Student: The target is the bacterial tRNA threonylcarbamoyladenosine biosynthesis protein TsaE: MEGEYIVDLEGLKKLAKDLARELKGNEVIFLIGDLGAGKTTFTRFLVEALKPKGEVNVTSPTFAVMNVYPTEKGEVYHADLYRVKNFDFTDFEGSGILIIEWADYLKDLKPDIVVEFEHLDENRRRVRIRRTH

The starting binder is a nanobody: QVKLQESGGGLVQPGGSLRLSCASSVPLSSFNIMGWYRQAPGKQRELVAGINSKGGTLYADSVKGRFTISRDDAKNTVFLQMNSLTTEDTAVYYCNANVFRGGQNVDYWGQGTQVTVSS

Structure prediction before any mutation:
């Protein structure tokens, strides 16, 4: 499902559901975009589509850099590097699905999937999805 | 009740080594990820190293190659081996354990152990 999409909130949810169906359980996913562009909202929809164990409340990690969400496809590790830069995830790769917001500063981790968000207006976002094979 | 207790901090010269321990009152399998954070005076608490139940590890770039996180499930203990210490490593080091329960991530914190690197 590589491509460019212009979506509202419901479209973003559908996009996340479609991506979740393609995930194997070990992907590294970079979410790129400005503050408020939809990265955390997309992460919430994606985790919900992966069938979490119980109800989930997905928020940006606070003073702990990383949150963990158990799902039927394994663990989802959600990291937000807005306040913390220069991490090495190399030996963490393959432990589950790794979703990284603000990954601009990472040097040695190669994503499997990049999702880029651009704010268009109050209700719409441009979302670009690519695989990096 | 979950309790985390750090030990092994102290005063060390630059280039020296310390090993921190974090003893858990419950099995480490109770947690999804554990880690070490540090807070220097006037700075925000930052993640140093993490380890999950499968043995996957992560490190801040500033400590990669010098610090090693490990776990001993039989002893309910997580370790941080710190080598080649510099004055920039001076901080209070906190053990953290994170578990997903009741629809939310829950963090448990130890009280911290002081590490001081002085020339």
């Amino acid at each position: 499902m590589e491509g460019e999409y212009i979506v509202d909130l419901e479209g973003l949810k559908k996009l996340a559901k479609d991506l979740a169906r393609e995930l194997k359980g070990n992907e590294v996913i970079f979410l790129i975009g400005d503050l408020g562009a939809g990265k955390t909202t997309f992460t919430r929809f994606l985790v919900e589509a992966l069938k979490p164990k119980g109800e989930v409340n997905v928020t940006s990690p606070t003073f702990a850099v990383m949150n963990v969400y158990p799902t039927e496809k394994g663990e989802v590790y959600h990291a937000d590097l807005y306040r913390v830069k220069n991490f090495d995830f190399t030996d963490f790769e393959g432990s589950g699905i790794l979703i990284i917001e603000w990954a601009d500063y990472l040097k040695d981790l190669k994503p499997d999937i990049v999702v880029e968000f651009e704010h268009l207006d109050e209700n719409r976002r441009r979302v670009r999805i690519r695989r990096t094979h | 009740q979950v309790k985390l207790q750090e030990s092994g901090g102290g005063l060390v010269q630059p280039g020296g080594s310390l090993r921190l321990s974090c003893a858990s009152s419950v099995p480490l399998s109770s947690f999804n990820i554990m880690g070490w954070y540090r807070q220097a005076p006037g700075k925000q608490r930052e993640l140093v190293a993490g380890i999950n139940s499968k043995g996957g590890t992560l490190y801040a770039d500033s400590v990669k190659g010098r610090f090693t996180i490990s776990r001993d499930d039989a002893k309910n203990t997580v370790f941080l081996q710190m080598n080649s210490l510099t004055t920039e490593d001076t901080a209070v080091y906190y053990c953290n354990a994170n578990v997903f329960r009741g629809g939310q991530n829950v963090d448990y914190w130890g009280q911290g152990t002081q590490v001081t690197v002085s020339s």

Where do they meet?

Tutor: Every structure and binding outcome here comes from prediction rather than measurement. Numbering runs sequentially along each chain, without an antibody scheme. The binder's CDR2 lies along target residues 86 to 95, placing its Leu58 against the target's hydrophobic Met66, Phe87, Phe89 and Phe92. CDR1 meets target Val68, while Phe100 in CDR3 rests on target Val56, Tyr69 and Pro70.

Student: True or false: Asn32→Ser + Ser53→Gly + Asp107→Leu makes the nanobody a weaker binder.

Tutor: False, it is predicted to bind more strongly, and becomes the baseline. In CDR1, Ser32 stays against target Val68 but gives up a hydrogen bond to target Glu75. Binder positions 53 and 107, already marginal, now make no lasting contact. These losses don't explain the gain, and no single change can take the credit.

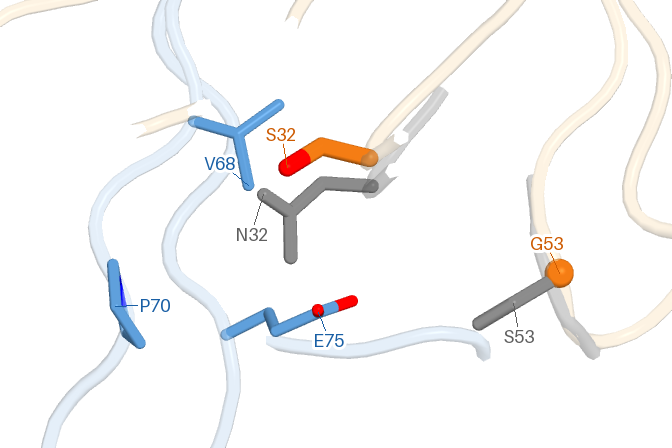
Asn32→Ser and Ser53→Gly near target Val68, Pro70 and Glu75, with old side chains gray, new ones orange and target residues blue. In every panel, a dashed line is a polar contact in that particular model; the text goes by what most predictions agree on, which may be fewer bonds.

Student: Relative to the baseline, is Ser32→His + Gly56→Asn tighter or looser?

Tutor: Neither; predicted affinity is about the same, so the baseline stays. His32 touches target Val68 as serine does. In CDR2, Asn56 reaches further than glycine, hydrogen bonding to the target's Asp91 backbone and touching its Phe92 and Ser95. However, binder Asn52 loses its bond to that serine, so gains and losses may cancel.

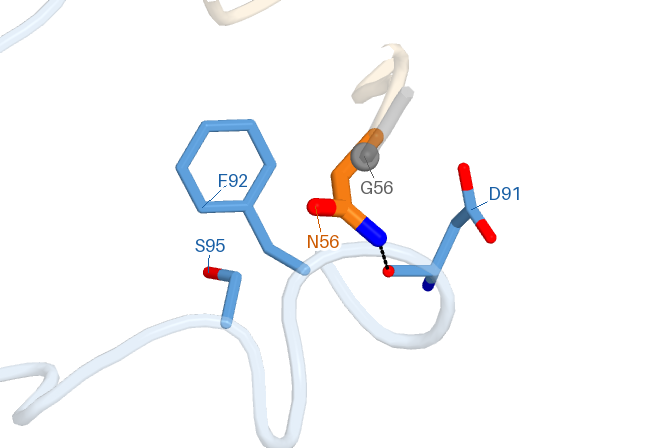
Gly56→Asn beside target Asp91, Phe92 and Ser95.

Student: How does Leu58→Tyr + Leu107→His alter the interaction?

Tutor: The modelled interaction is enhanced, and both changes carry forward. In the previous baseline, Leu58 reaches only target Phe89 and Phe92; Tyr58 also covers target Met66 and Phe87. A broad aromatic ring plausibly suits this phenylalanine-rich patch. His107 in CDR3 only grazes target Ala64 and Asn67, though it may contribute too.

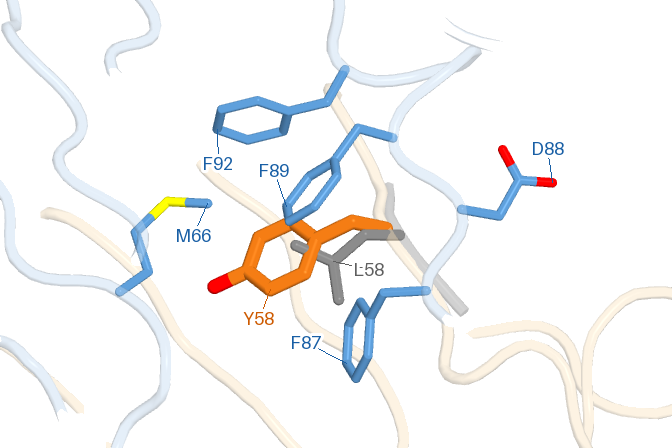
Leu58→Tyr among target Met66, Phe87, Asp88, Phe89 and Phe92.

Student: Does Tyr58→His + His107→Trp improve binding?

Tutor: No, a large regression is predicted. His58 touches the same four target residues as tyrosine, and Trp107 settles against target Ala64, so the contacts offer no clear cause. The smaller, more polar histidine may suit the hydrophobic patch poorly, or tryptophan may be too bulky at the edge.

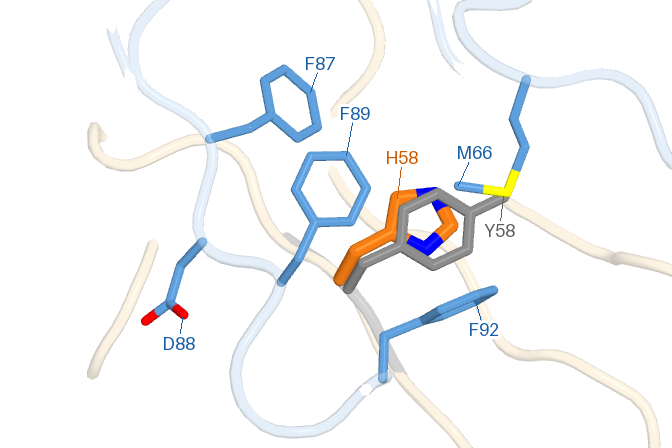
Tyr58→His among target Met66, Phe87, Asp88, Phe89 and Phe92.

Student: Is it true that Gly56→Tyr + Tyr58→Gly leaves binding unaffected?

Tutor: No, computed binding drops sharply. Tyr56 lies against target Phe92, Gly94 and Ser95, but Gly58 has no side chain to cover the hydrophobic patch, and binder Thr57 loses its backbone bond to target Asp91. A ring elsewhere in CDR2 apparently cannot stand in for the one removed.

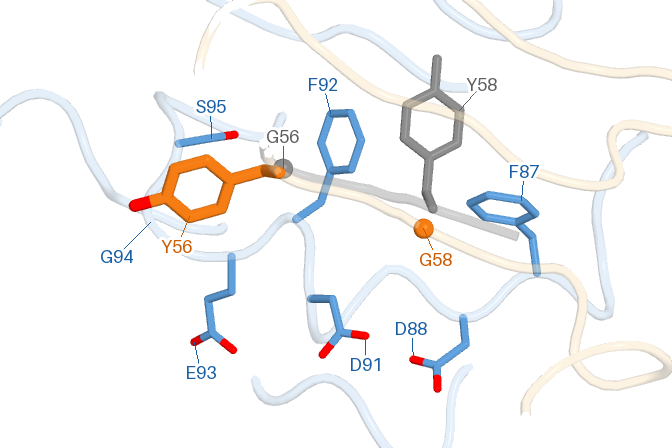
Gly56→Tyr and Tyr58→Gly near target Phe87, Asp91, Phe92, Gly94 and Ser95.

Student: Would Ser32→Tyr + Ile33→Met + Asn98→Ser disrupt binding?

Tutor: No, predicted binding looks undisturbed, and the baseline holds. Tyr32 adds target Pro70 and Glu75 to its contacts. Its CDR1 neighbor Met33 keeps target Tyr77 and trades target Met66 for Val68 and Phe92, while Ser98 in CDR3 loses a faint contact. CDR1 seems to accommodate these side chains without a net benefit.

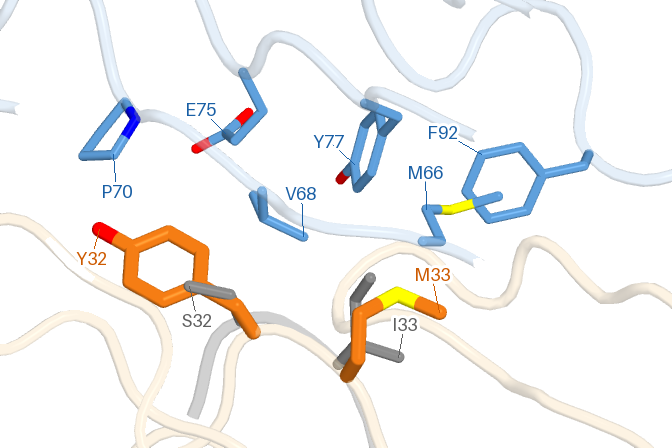
Ser32→Tyr and Ile33→Met near target Met66, Val68, Pro70, Glu75, Tyr77 and Phe92.

Student: True or false: Tyr58→Ala weakens binding.

Tutor: True, it is predicted to be weaker. Alanine still touches target Phe87 and Phe89 but cannot reach Met66 or Phe92. This step isolates binder position 58, supporting the idea that its side chain needs to span the patch.

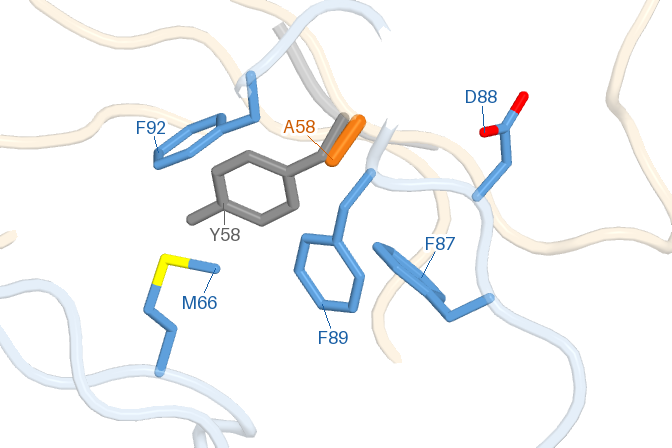
Tyr58→Ala among target Met66, Phe87, Asp88, Phe89 and Phe92.

Student: Is His107→Pro tighter or looser than the baseline?

Tutor: Looser, in the prediction. The light touch on target Ala64 and Asn67 disappears, and binder Phe100 comes away from target Tyr69. Proline restricts the backbone and lacks an amide hydrogen, so it may disturb the shape of CDR3.

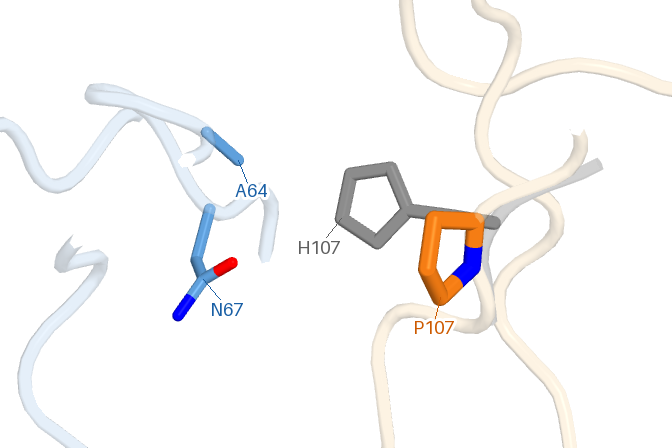
His107→Pro near target Ala64 and Asn67.

Student: What does Ser32→His alone do to the interaction?

Tutor: It enhances the predicted interaction and joins the baseline. Both side chains rest on target Val68, so the contacts don't show why, though a ring might cover the valine better. The earlier neutral step with His32 also carries Asn56 and differs at binder positions 58 and 107, any of which could mask the benefit.

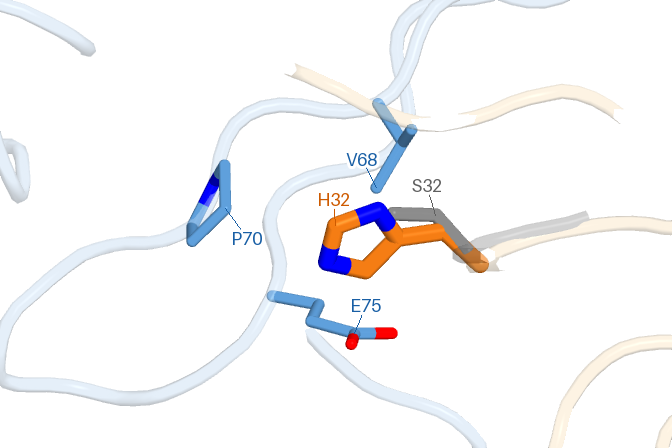
Ser32→His near target Val68, Pro70 and Glu75.

Student: Is Tyr58→Ala + Gln104→Glu an improvement?

Tutor: No, computed binding is far worse. Ala58 again loses target Met66 and Phe92, and the backbone bond from binder Thr57 to target Asp91 goes too. In CDR3, Glu104 hydrogen bonds to target Asn57, where glutamine has no stable contact, but that new bond does not rescue the design.

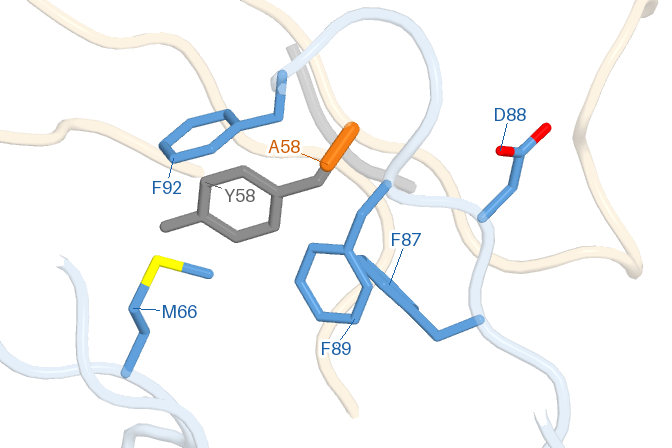
Tyr58→Ala beside target Met66, Phe87, Asp88, Phe89 and Phe92.

Student: Would His32→Asn + Tyr58→Phe leave binding unaffected?

Tutor: Yes, it is essentially unaffected in the model, so the baseline stands. Phe58 covers the same four target residues as tyrosine, while Asn32 keeps target Val68 and bonds to target Glu75. This suggests the ring at 58 matters more than its hydroxyl, although the two changes could offset each other.

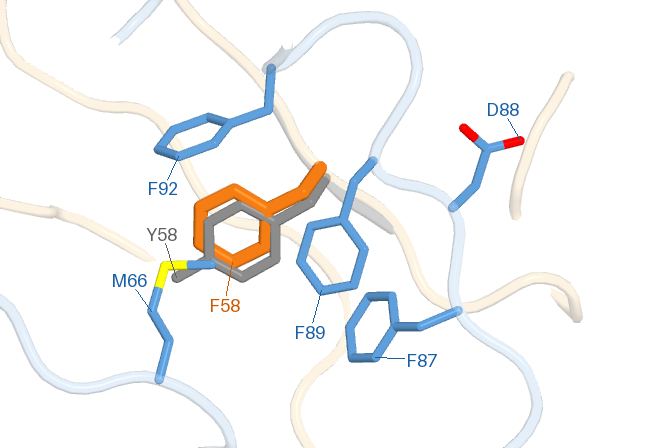
Tyr58→Phe among target Met66, Phe87, Asp88, Phe89 and Phe92.

Student: Does Ile33→Trp + Thr57→His + Asn98→Met disrupt binding?

Tutor: Yes, predicted binding is severely disrupted, and the binder cannot be placed reliably. In the baseline, binder Ile33 fits against target Met66, Val68 and Tyr77, binder Asn98 skims the first two, and binder Thr57 pairs with the target backbone at Asp91 and Phe92. Larger side chains might crowd this area, but there are no trustworthy new contacts to confirm it.

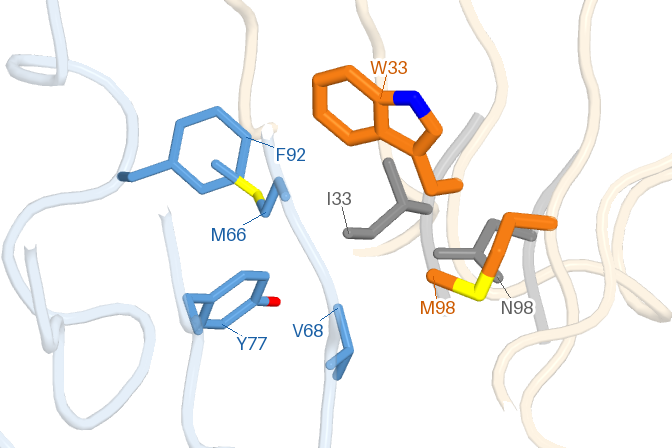
Ile33→Trp and Asn98→Met near target Met66, Val68, Tyr77 and Phe92.

Student: True or false: Ile33→Gln + Tyr58→Trp + Gly103→Ser gives a weaker binder.

Tutor: True, far weaker by prediction, with no dependable arrangement of the complex. Glutamine brings a polar group to a hydrophobic contact, and tryptophan may overfill tyrosine's place. Gly103 in CDR3 bonds backbone to backbone with target Asn57, possibly in a shape serine adopts less easily. Any of these could be responsible.

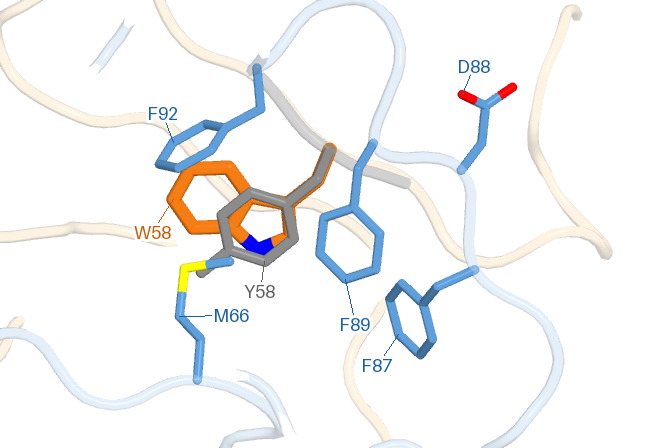
Tyr58→Trp, laid onto the earlier design's pose, with target Met66, Phe87, Asp88, Phe89 and Phe92.

Student: Does Ile33→Pro + Gly56→Pro + Asn98→Gly bind more tightly or more loosely?

Tutor: Much more loosely, the prediction says, and its position on the target is uncertain. Prolines constrain CDR1 and CDR2 while glycine frees CDR3, so the loops facing target Met66, Val68 and Phe92 may lose their shape. That is an inference from chemistry alone.

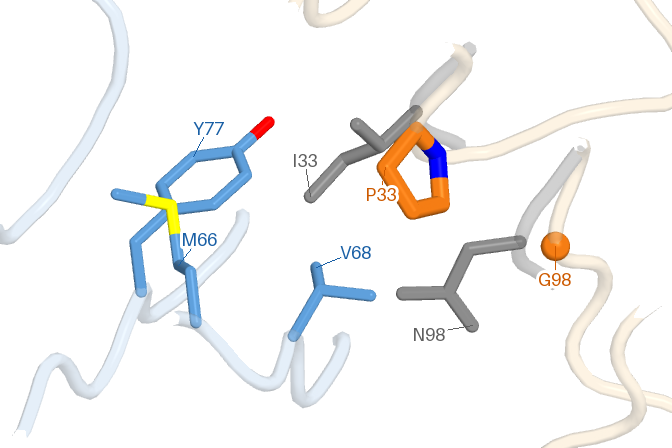
Ile33→Pro and Asn98→Gly, laid onto the earlier design's pose, with target Met66, Val68 and Tyr77.

Student: How does Asn52→Met + Thr57→Leu affect the interaction?

Tutor: The modelled interaction is greatly diminished. In CDR2, Asn52 hydrogen bonds to target Tyr77 and Ser95; methionine merely leans on target Tyr77 and Phe92. Leu57 touches target Asp91 but loses both of threonine's backbone bonds, and binder Tyr58 slips off target Phe92. Hydrophobic bulk seems a poor substitute for the polar bonds that align this loop.

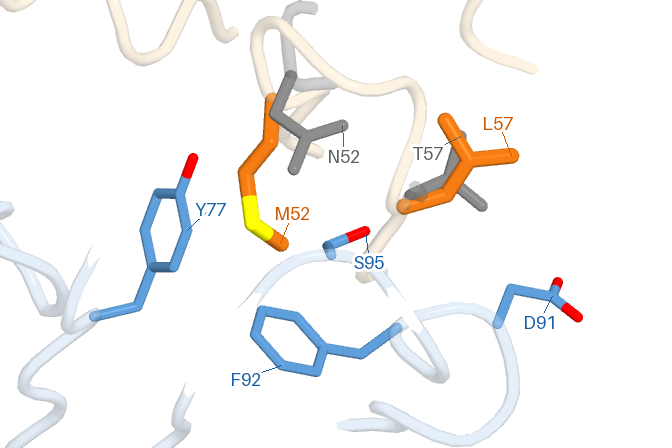
Asn52→Met and Thr57→Leu near target Tyr77, Asp91, Phe92 and Ser95.

Student: Does Asn98→Asp + Phe100→Ile represent an improvement?

Tutor: No, expected binding falls steeply. Phe100 spans target Val56, Tyr69 and Pro70, whereas isoleucine reaches only the proline, and binder Trp109 loses target Phe63. Asp98 remains a marginal contact but brings a charge near target Met66 and Val68. The lost ring, the added charge or both could matter.

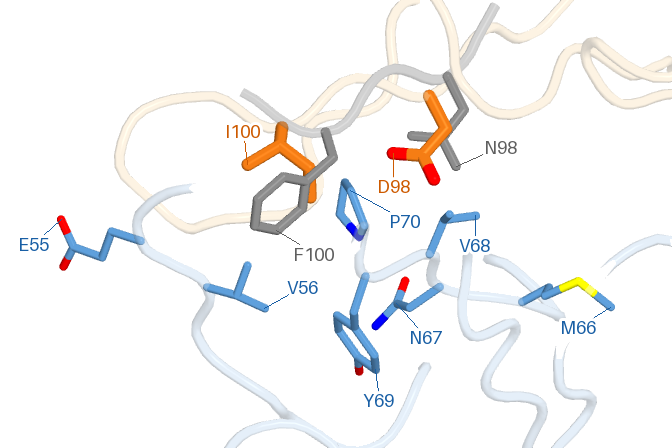
Asn98→Asp and Phe100→Ile near target Val56, Met66, Val68, Tyr69 and Pro70.

Student: Is binding unaffected by Ile33→Thr + Tyr59→Asn + Gly103→Pro?

Tutor: No, predicted binding drops greatly, and no reliable complex emerges to show why. Threonine offers less hydrophobic surface than isoleucine. In the baseline, binder Tyr59 and Gly103 bond to the backbones of target Asp88 and Asn57 respectively, and the replacements, particularly proline, could upset that geometry.

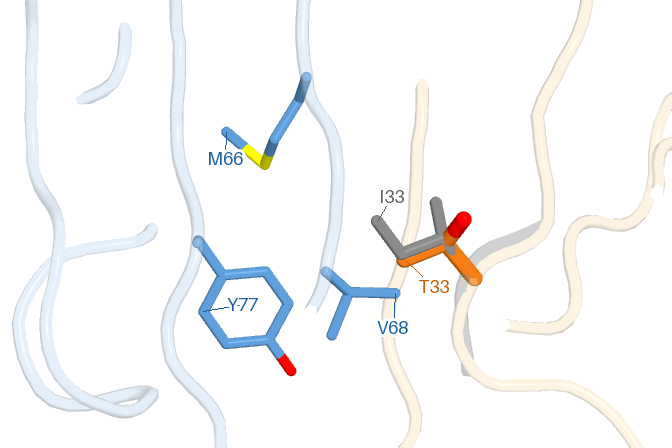
Ile33→Thr, laid onto the earlier design's pose, with target Met66, Val68 and Tyr77.

Student: Which design comes out best?

Tutor: The one carrying Asn32→His + Ser53→Gly + Leu58→Tyr + Asp107→His, predicted to bind far better than the start, with a confidently modelled interface: QVKLQESGGGLVQPGGSLRLSCASSVPLSSFHIMGWYRQAPGKQRELVAGINGKGGTYYADSVKGRFTISRDDAKNTVFLQMNSLTTEDTAVYYCNANVFRGGQNVHYWGQGTQVTVSS

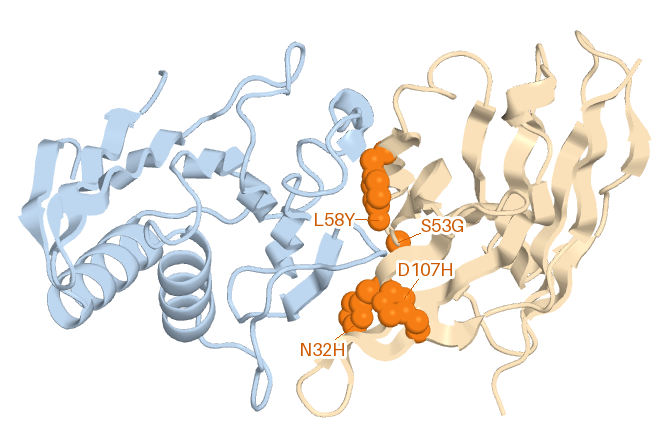
The whole final complex, with the target pale blue, the binder pale orange and side chains that differ from the start as orange spheres.

Student: What does this target want from a binder?

Tutor: The predictions favor tyrosine, or probably phenylalanine, at binder position 58, spanning target Met66, Phe87, Phe89 and Phe92. They prefer histidine to serine at binder position 32, against target Val68. On the less direct evidence of combined changes, they also favor keeping the binder's medium-sized hydrophobic residue at 33, hydrogen-bonding Asn52, aromatic Phe100, and the backbone pairing at Thr57, Tyr59 and Gly103.

They disfavor small side chains at 58, proline at 107 and possibly elsewhere in the binding loops, and trading CDR2's hydrogen bonds for hydrophobic bulk. Extra contacts at the rim bring no dependable predicted gain, so preserve the central packing and backbone bonds first.